Client: The target is the U32 family peptidase C-terminal domain-containing protein from Marinimicrobium alkaliphilum: QQWVAEPVAEQGGWTEVDAKNGFAVGDRLTLLTPAGNHTFTPTALRDKTGQPIERAPGSGHRVQLQLPEGCEPSMALVVREL

The starting nanobody, numbered sequentially along its chain, is: QVQLVESGGGLVQAGGSLRLSCAASGYTDAILITGWYRQAPGKERELVAGIKLGYGITYYADSVKGRFTISRDNAKNTVYLQMNSLKPEDTAVYYCAARALLGEIRAYWGQGTQVTVSS

Here is the predicted structure of the unmutated complex.
């Protein structure tokens, strides 16, 4: 596993994350939560302005993604499966 | 390695207050999230409150919102749980847990501290 993102805010069905390492649409990601882990594959990403993108750049960028239904992101971390 | 030591538990009457402490040592800069869990006899362990150390974002279980407050003192590598308006239902062993990045994300647990709330 590689730590790729940390959720920081939610708006309109999108979760804003602070990217730690690069990741892309189609990557196998896991949301690590206190209630359990949820593996998912993002089908869309947006930059901080809401424009569609295919890849999140590495450290220092804010991007938006959608998390699995029913997940509470406030105490979560996002990792990419290697 | 990360070590966590809980303190501050004890016996208190309903309506009273306690402050729990979770002191961290070792590779404390690697800690990303610290949380308080509790387990009453015959029940599953549940997350009570948590804090993301980088952003200060907090989480509370519905059963404790408005009564418990999680906070931190980075200079002391310590996370606190202020428990007010305690109820007999809050009786449990309280555990501190941390998730830290040490090559990968790992969980570390303290030994637990007993909180008993008498009616």
């Amino acid at each position: 596993q590689q730590w790729v993102a940390e959720p920081v805010a939610e708006q309109g069905g999108w979760t804003e994350v602070d990217a730690k390492n690069g990741f892309a649409v189609g990557d196998r990601l896991t949301l690590l939560t206190p209630a359990g882990n949820h593996t998912f594959t993002p089908t869309a990403l947006r930059d901080k302005t809401g424009q569609p993108i295919e890849r999140a750049p590495g450290s220092g960028h804010r991007v938006q993604l959608q998390l699995p239904e029913g997940c509470e992101p406030s105490m979560a971390l996002v990792v990419r499966e290697l | 390695q990360v070590q966590l030591v809980e303190s501050g538990g004890g016996l208190v009457q309903a309506g009273g207050s306690l402050r729990l402490s979770c002191a961290a040592s070792g590779y404390t800069d690697a800690i990303l999230i610290t949380g308080w869990y509790r387990q009453a006899p015959g029940k599953e362990r549940e997350l009570v409150a948590g804090i993301k150390l980088g952003y200060g974002i907090t989480y509370y279980a519905d059963s404790v919102k408005g009564r418990f407050t999680i906070s931190r003192d980075n200079a002391k590598n310590t996370v606190y749980l202020q428990m007010n308006s305690l109820k007999p239902e809050d009786t449990a062993v309280y555990y501190c847990a941390a998730r830290a990045l040490l090559g990968e994300i790992r969980a570390y647990w303290g030994q637990g501290t007993q909180v008993t709330v008498s009616s």

Consultant: Every structure and outcome here is a computational prediction, judged at the binding interface, rather than a measurement.

Client: The binder's Y59, in CDR2, rests against the target's E72 and M75. For predicted binding, is the Y59V variant an upgrade or a downgrade?

Consultant: A downgrade, so the starting design remains the incumbent, our best so far. The variant has no reliable placement on the target. Valine probably cannot span the surface that the tyrosine ring covers.

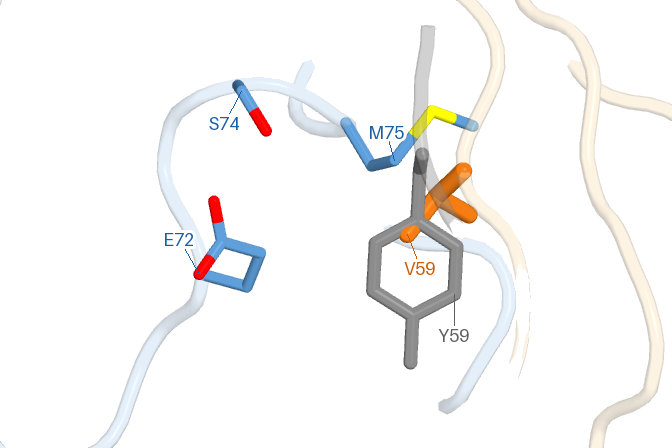
Y59V is shown with the old side chain in gray, the new one in orange, and the target's E72, S74 and M75 in blue. Only one of the repeated predictions is pictured each time, with dashes for its possible hydrogen bonds; the text counts only contacts that most of the models share.

Client: In the binder's CDR3, L101 touches the target's W3. Where does L101P stand relative to the incumbent?

Consultant: Behind it in predicted binding, with an uncertain docking position. Proline likely gives up leucine's reach toward the tryptophan, and it may also constrain the loop's backbone.

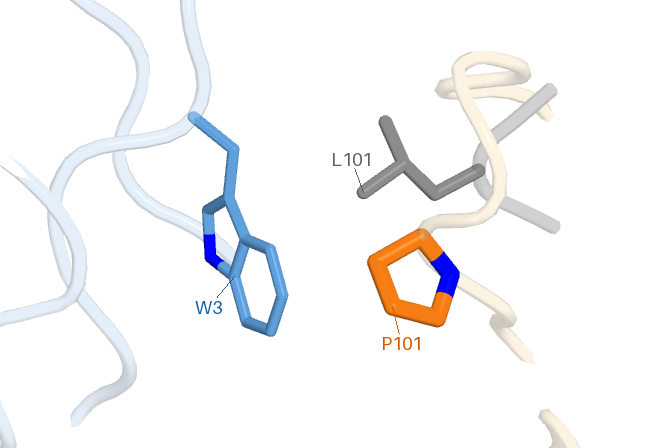
L101P is shown beside the target's W3.

Client: K52 in CDR2 contacts the target's E6 and M75 and hydrogen-bonds to its backbone at P7, S74 and A76. Does K52V do anything to binding at all?

Consultant: Yes, it is predicted to weaken it greatly, and no dependable complex emerges. Valine is short and uncharged, so it presumably cannot replace an amino group that donates hydrogen bonds and complements a nearby glutamate.

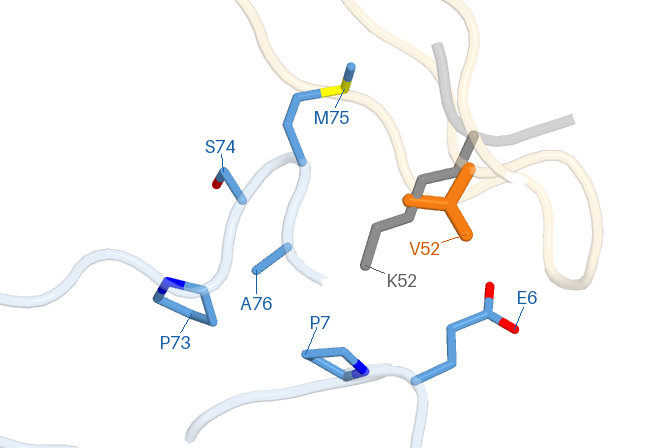
K52V appears among the target's E6, P7, S74, M75 and A76.

Client: I105 in CDR3 sits against the target's L32 and L77. If we introduce I105F, should we expect the binder to improve?

Consultant: No, expect no meaningful change, so I105 stays. Phenylalanine keeps both partners and adds the target's W3 and V79. Elsewhere, binder Y59 gains target S74, and binder R99 settles against target T33 and P34. However, binder L47 leaves target P34, and binder K52 loses its hydrogen bond to target S74. The gains and losses may cancel.

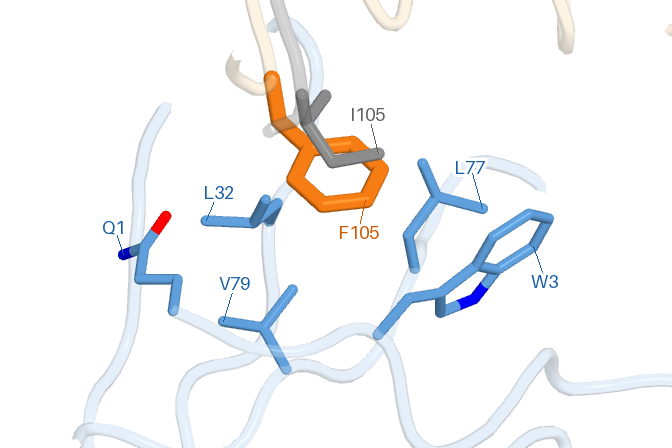
I105F is drawn with the target's W3, L32, L77 and V79.

Client: I only have budget for variants that improve binding. Does I105L, at that same contact with the target's L32 and L77, qualify?

Consultant: It doesn't; predicted binding goes down, and the bound arrangement is unclear. Since phenylalanine is tolerated and leucine is not, side-chain shape seems to matter beyond simple hydrophobicity.

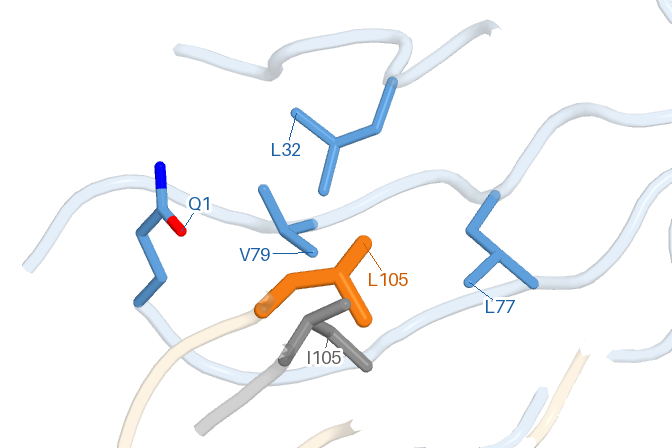
I105L is drawn with the target's L32, L77 and V79.

Client: I57 in CDR2 leans on the target's V8. Is I57V an upgrade or a downgrade?

Consultant: A predicted downgrade, without a trustworthy picture of the complex. Valine is just one carbon smaller, which suggests that the contact depends on isoleucine's full reach.

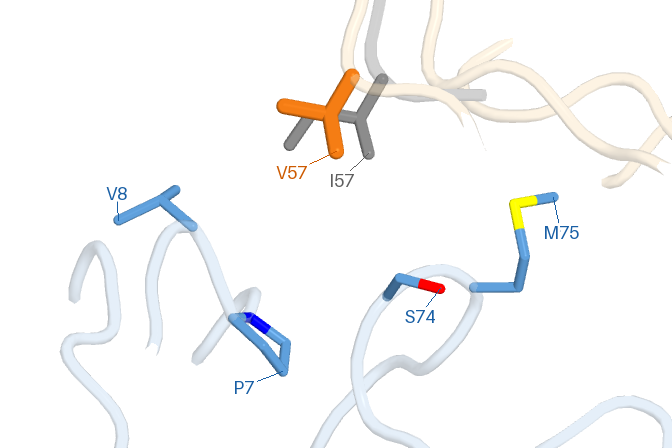
I57V appears near the target's P7, V8, S74 and M75.

Client: R99 in CDR3 hydrogen-bonds to the target's backbone at T33. Where does R99S stand against the incumbent?

Consultant: Behind it, according to the predictions, which leave its position on the target unresolved. Serine is probably too short to reach that stretch of the target, whether to bond or to pack.

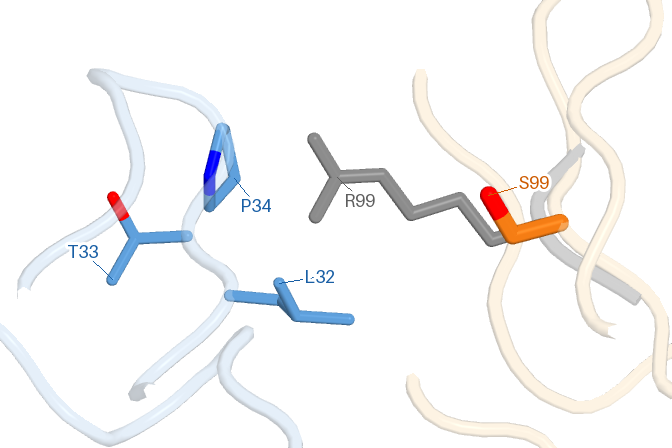
R99S is laid onto the earlier design's pose, beside the target's L32, T33 and P34.

Client: I33 in CDR1 nestles against the target's M75 and L77. Does I33K affect binding at all?

Consultant: Yes, modelled binding weakens sharply, and the variant finds no convincing fit. The likely cost is placing a charge against two nonpolar side chains, where it would shed water without gaining a partner.

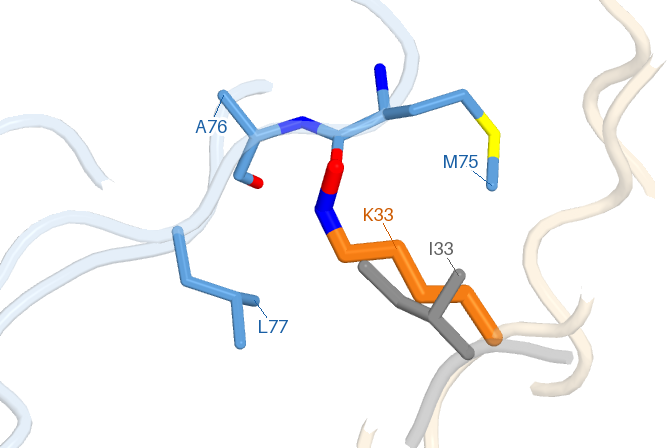
I33K is shown with the target's M75, A76 and L77.

Client: The binder's own L32, in CDR1, contacts the target's W3 and L77. Should we expect an improvement from L32I?

Consultant: Yes, improvement is expected, and this variant becomes the incumbent. Isoleucine touches the same residues, so the contacts alone don't explain the gain. Branching closer to the backbone may suit the local shape better.

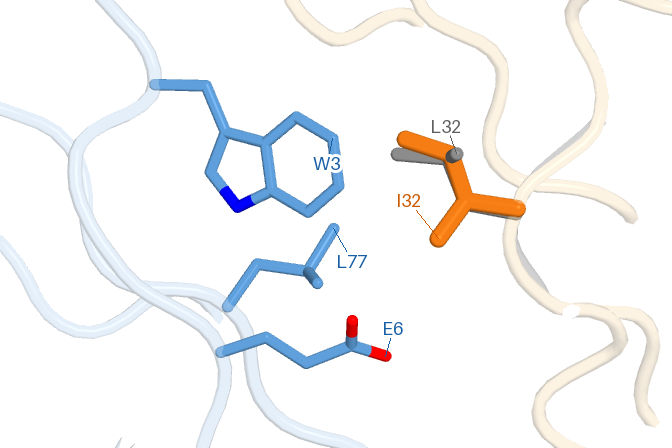
The binder's L32I is shown with the target's W3, E6 and L77.

Client: The binder's new I32 lies against target W3 and L77. Does I32V earn a place in my budget?

Consultant: It doesn't; computed binding goes down. Valine keeps target W3 but loses L77, and a new hydrogen bond from binder R99 to the target's M75 backbone apparently fails to compensate. The side chain seems to need enough length to bridge both partners.

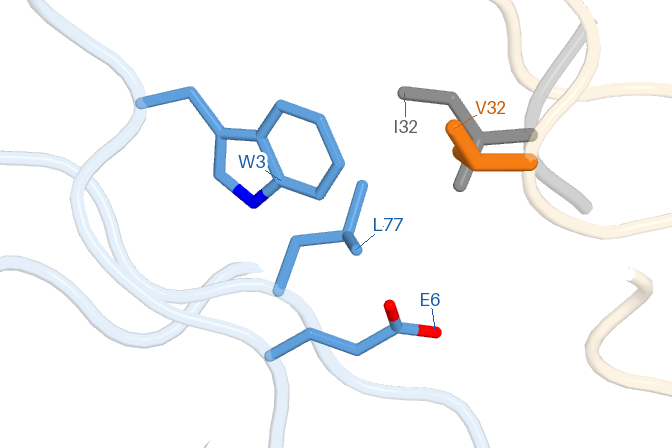
I32V is shown with the target's W3, E6 and L77.

Client: G50 in CDR2 only grazes the target's M75. Is G50H an upgrade or a downgrade?

Consultant: A large downgrade in the predictions, with no well-defined binding mode. Glycine may leave room that the target's methionine or the neighboring binder residues need, and a histidine ring would crowd that space.

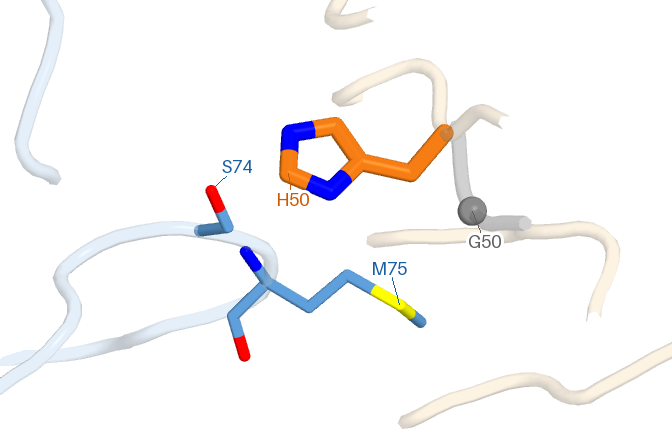
G50H appears beside the target's S74 and M75.

Client: Back at the binder's I57, which touches target V8, where does I57A stand relative to the incumbent?

Consultant: Behind it in modelled binding. Alanine makes no consistent target contact. Binder Y55 also loses its packing against target V8 and D18, and binder K52 loses its hydrogen bond to target A76. Together with I57V, this suggests that isoleucine's bulk both reaches the target and supports neighboring CDR2 residues.

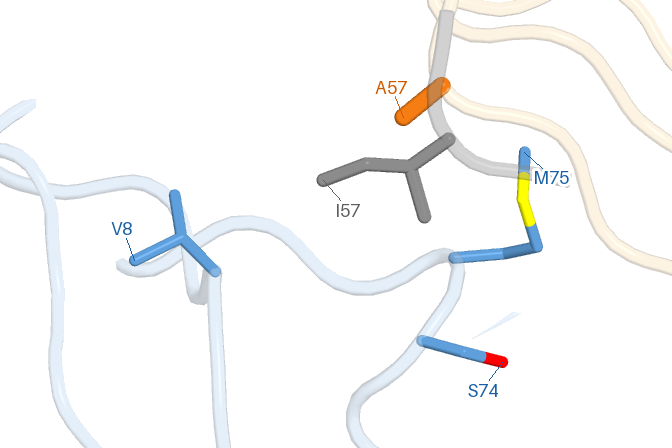
I57A appears near the target's V8, S74 and M75.

Client: In the incumbent, K52 touches target E6 and M75, forms a salt bridge with that glutamate, and bonds to the target's backbone at P7, S74 and A76. Does K52R do anything to binding?

Consultant: Yes, it is predicted to strengthen it, making L32I+K52R the incumbent. Arginine keeps the packing and the salt bridge, while its backbone partners become target P7, P73 and A76. Its longer reach and broad, positively charged tip may fit this cluster of carbonyl oxygens better.

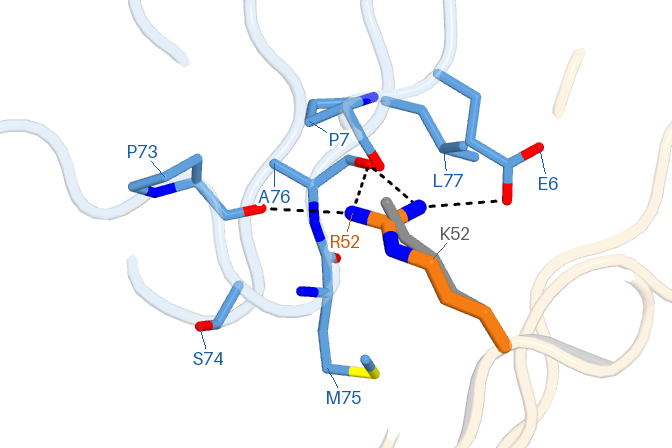
K52R is drawn among the target's E6, P7, P73, S74, M75 and A76.

Client: The binder's I33 still rests on target M75 and L77. If we introduce I33P, should the binder improve?

Consultant: No, expect a steep decline, with no credible docked structure. Proline probably covers less of the patch and may distort CDR1. As with lysine, the substitute seems unable to reproduce isoleucine's nonpolar fit.

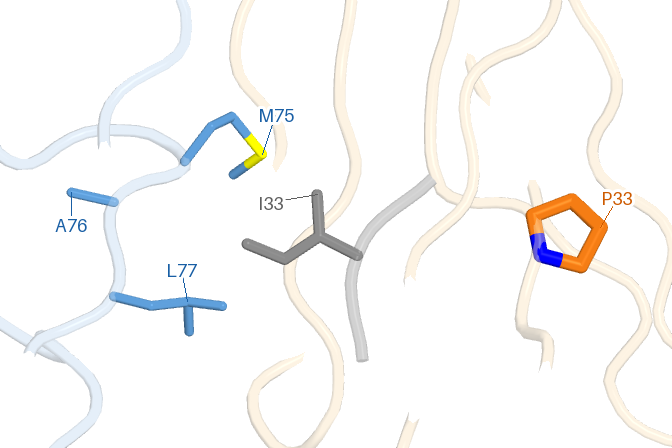
I33P is laid onto the earlier design's pose, beside the target's M75, A76 and L77.

Client: The binder's R52 pairs with target E6, touches M75 and bonds to the backbone at P7, P73 and A76. Does R52Y qualify for my budget?

Consultant: It doesn't; predicted binding falls a long way, and the variant cannot be placed with any assurance. Tyrosine has size but lacks the charge and the multiple hydrogen-bond donors. Alongside valine's result, this points to a need for a long, positive side chain.

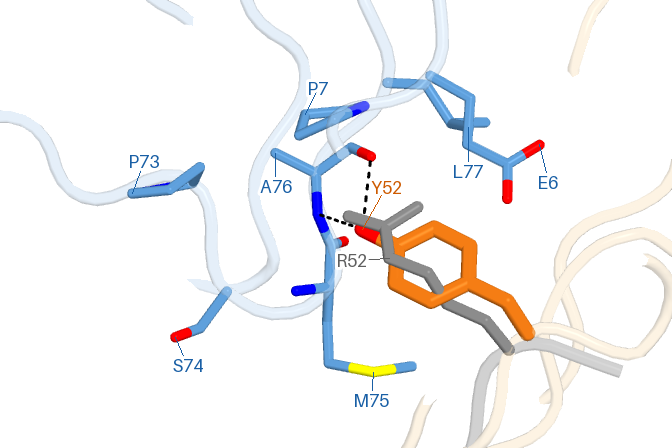
R52Y is drawn among the target's E6, P7, P73, M75 and A76.

Client: In the incumbent, R99 now hydrogen-bonds to the target's backbone at L32. Is R99M an upgrade or a downgrade?

Consultant: A large predicted upgrade, so L32I+K52R+R99M takes over. Methionine trades that bond for packing along the target's L32, T33 and P34. The binder's framework Y37 gains target A35 and M75, and binder Y59 gains target E72. Meanwhile, binder L47 loses target P34, and binder R52 and Y59 lose target M75.

A flexible, nonpolar chain probably suits this surface, offering the reach that serine lacks without the cost of burying arginine's charge. The wider rearrangement may contribute too.

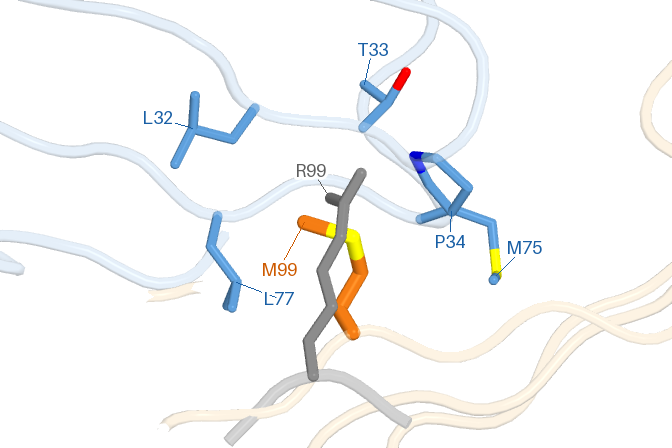
R99M is shown with the target's L32, T33, P34, M75 and L77.

Client: T34 in CDR1 just brushes the target's M75. Where does T34Y stand against the incumbent?

Consultant: Level with it in predicted binding, so T34 stays. Tyrosine makes similarly marginal contact, although binder M99 gains target L77. The added ring probably points away from the interface.

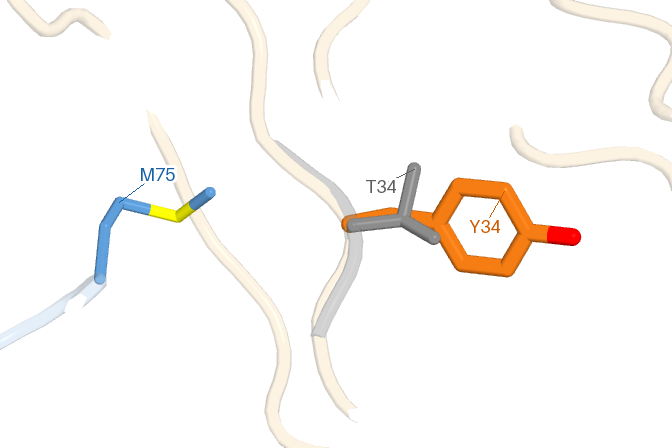
T34Y appears beside the target's M75.

Client: G35 in CDR1 also makes only glancing contact with target M75. Does G35R change binding at all?

Consultant: Yes, it is predicted to weaken it severely, leaving the binding geometry in doubt. There is probably no room here for a large, charged side chain. As at binder position 50, sparse contact need not mean free space.

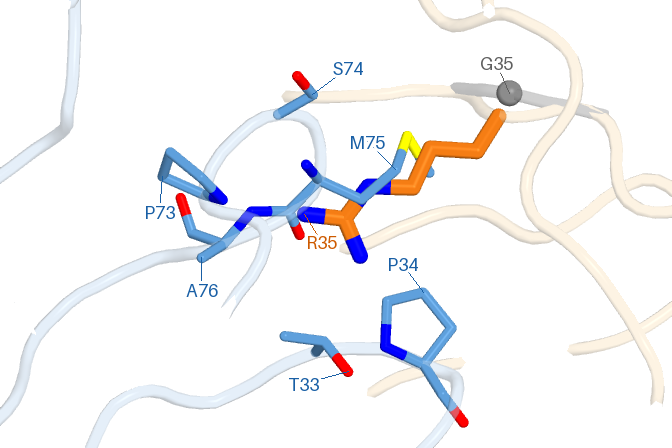
G35R is laid onto the earlier design's pose, near the target's T33, P34, S74 and M75.

Client: Which design comes out best overall?

Consultant: L32I+K52R+R99M, which is predicted to bind far better than the starting design and has a well-defined modelled interface. Its sequence is: QVQLVESGGGLVQAGGSLRLSCAASGYTDAIIITGWYRQAPGKERELVAGIRLGYGITYYADSVKGRFTISRDNAKNTVYLQMNSLKPEDTAVYYCAAMALLGEIRAYWGQGTQVTVSS

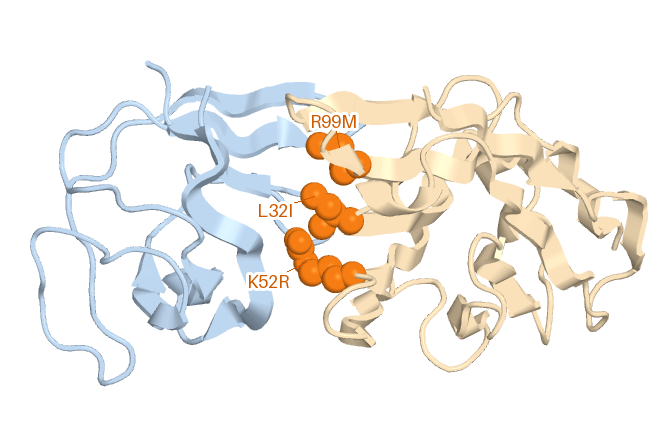
The whole final complex is shown with the target in pale blue, the binder in pale orange, and the side chains changed by L32I+K52R+R99M as orange spheres.

Client: What does this target want from a binder?

Consultant: The predictions favor a positively charged anchor alongside closely fitted nonpolar contacts. The anchor is binder position 52, where arginine does better than lysine, pairing with target E6 and bonding to the target's backbone at P7, P73, S74 and A76 in the final model.

Over the target's W3, L32, M75 and L77, they favor isoleucine at binder positions 32 and 33, leucine at 101, and isoleucine or phenylalanine at 105. Against the target's L32 to P34 stretch, they favor methionine at binder position 99, with the binder's Y37, A97, A107 and W109 also gathering around that proline.

In CDR2, they support keeping I57 against target V8 and Y59 against target E72. Binder Y55 hydrogen-bonds to target D18 and K20, though no variant tests it directly.

They argue against shortening the binder's side chains at 32, 57, 59 or 99, removing the charge at 52, putting lysine at 33 or leucine at 105, introducing proline at 33 or 101, and replacing the glycines at 35 and 50 with bulky residues.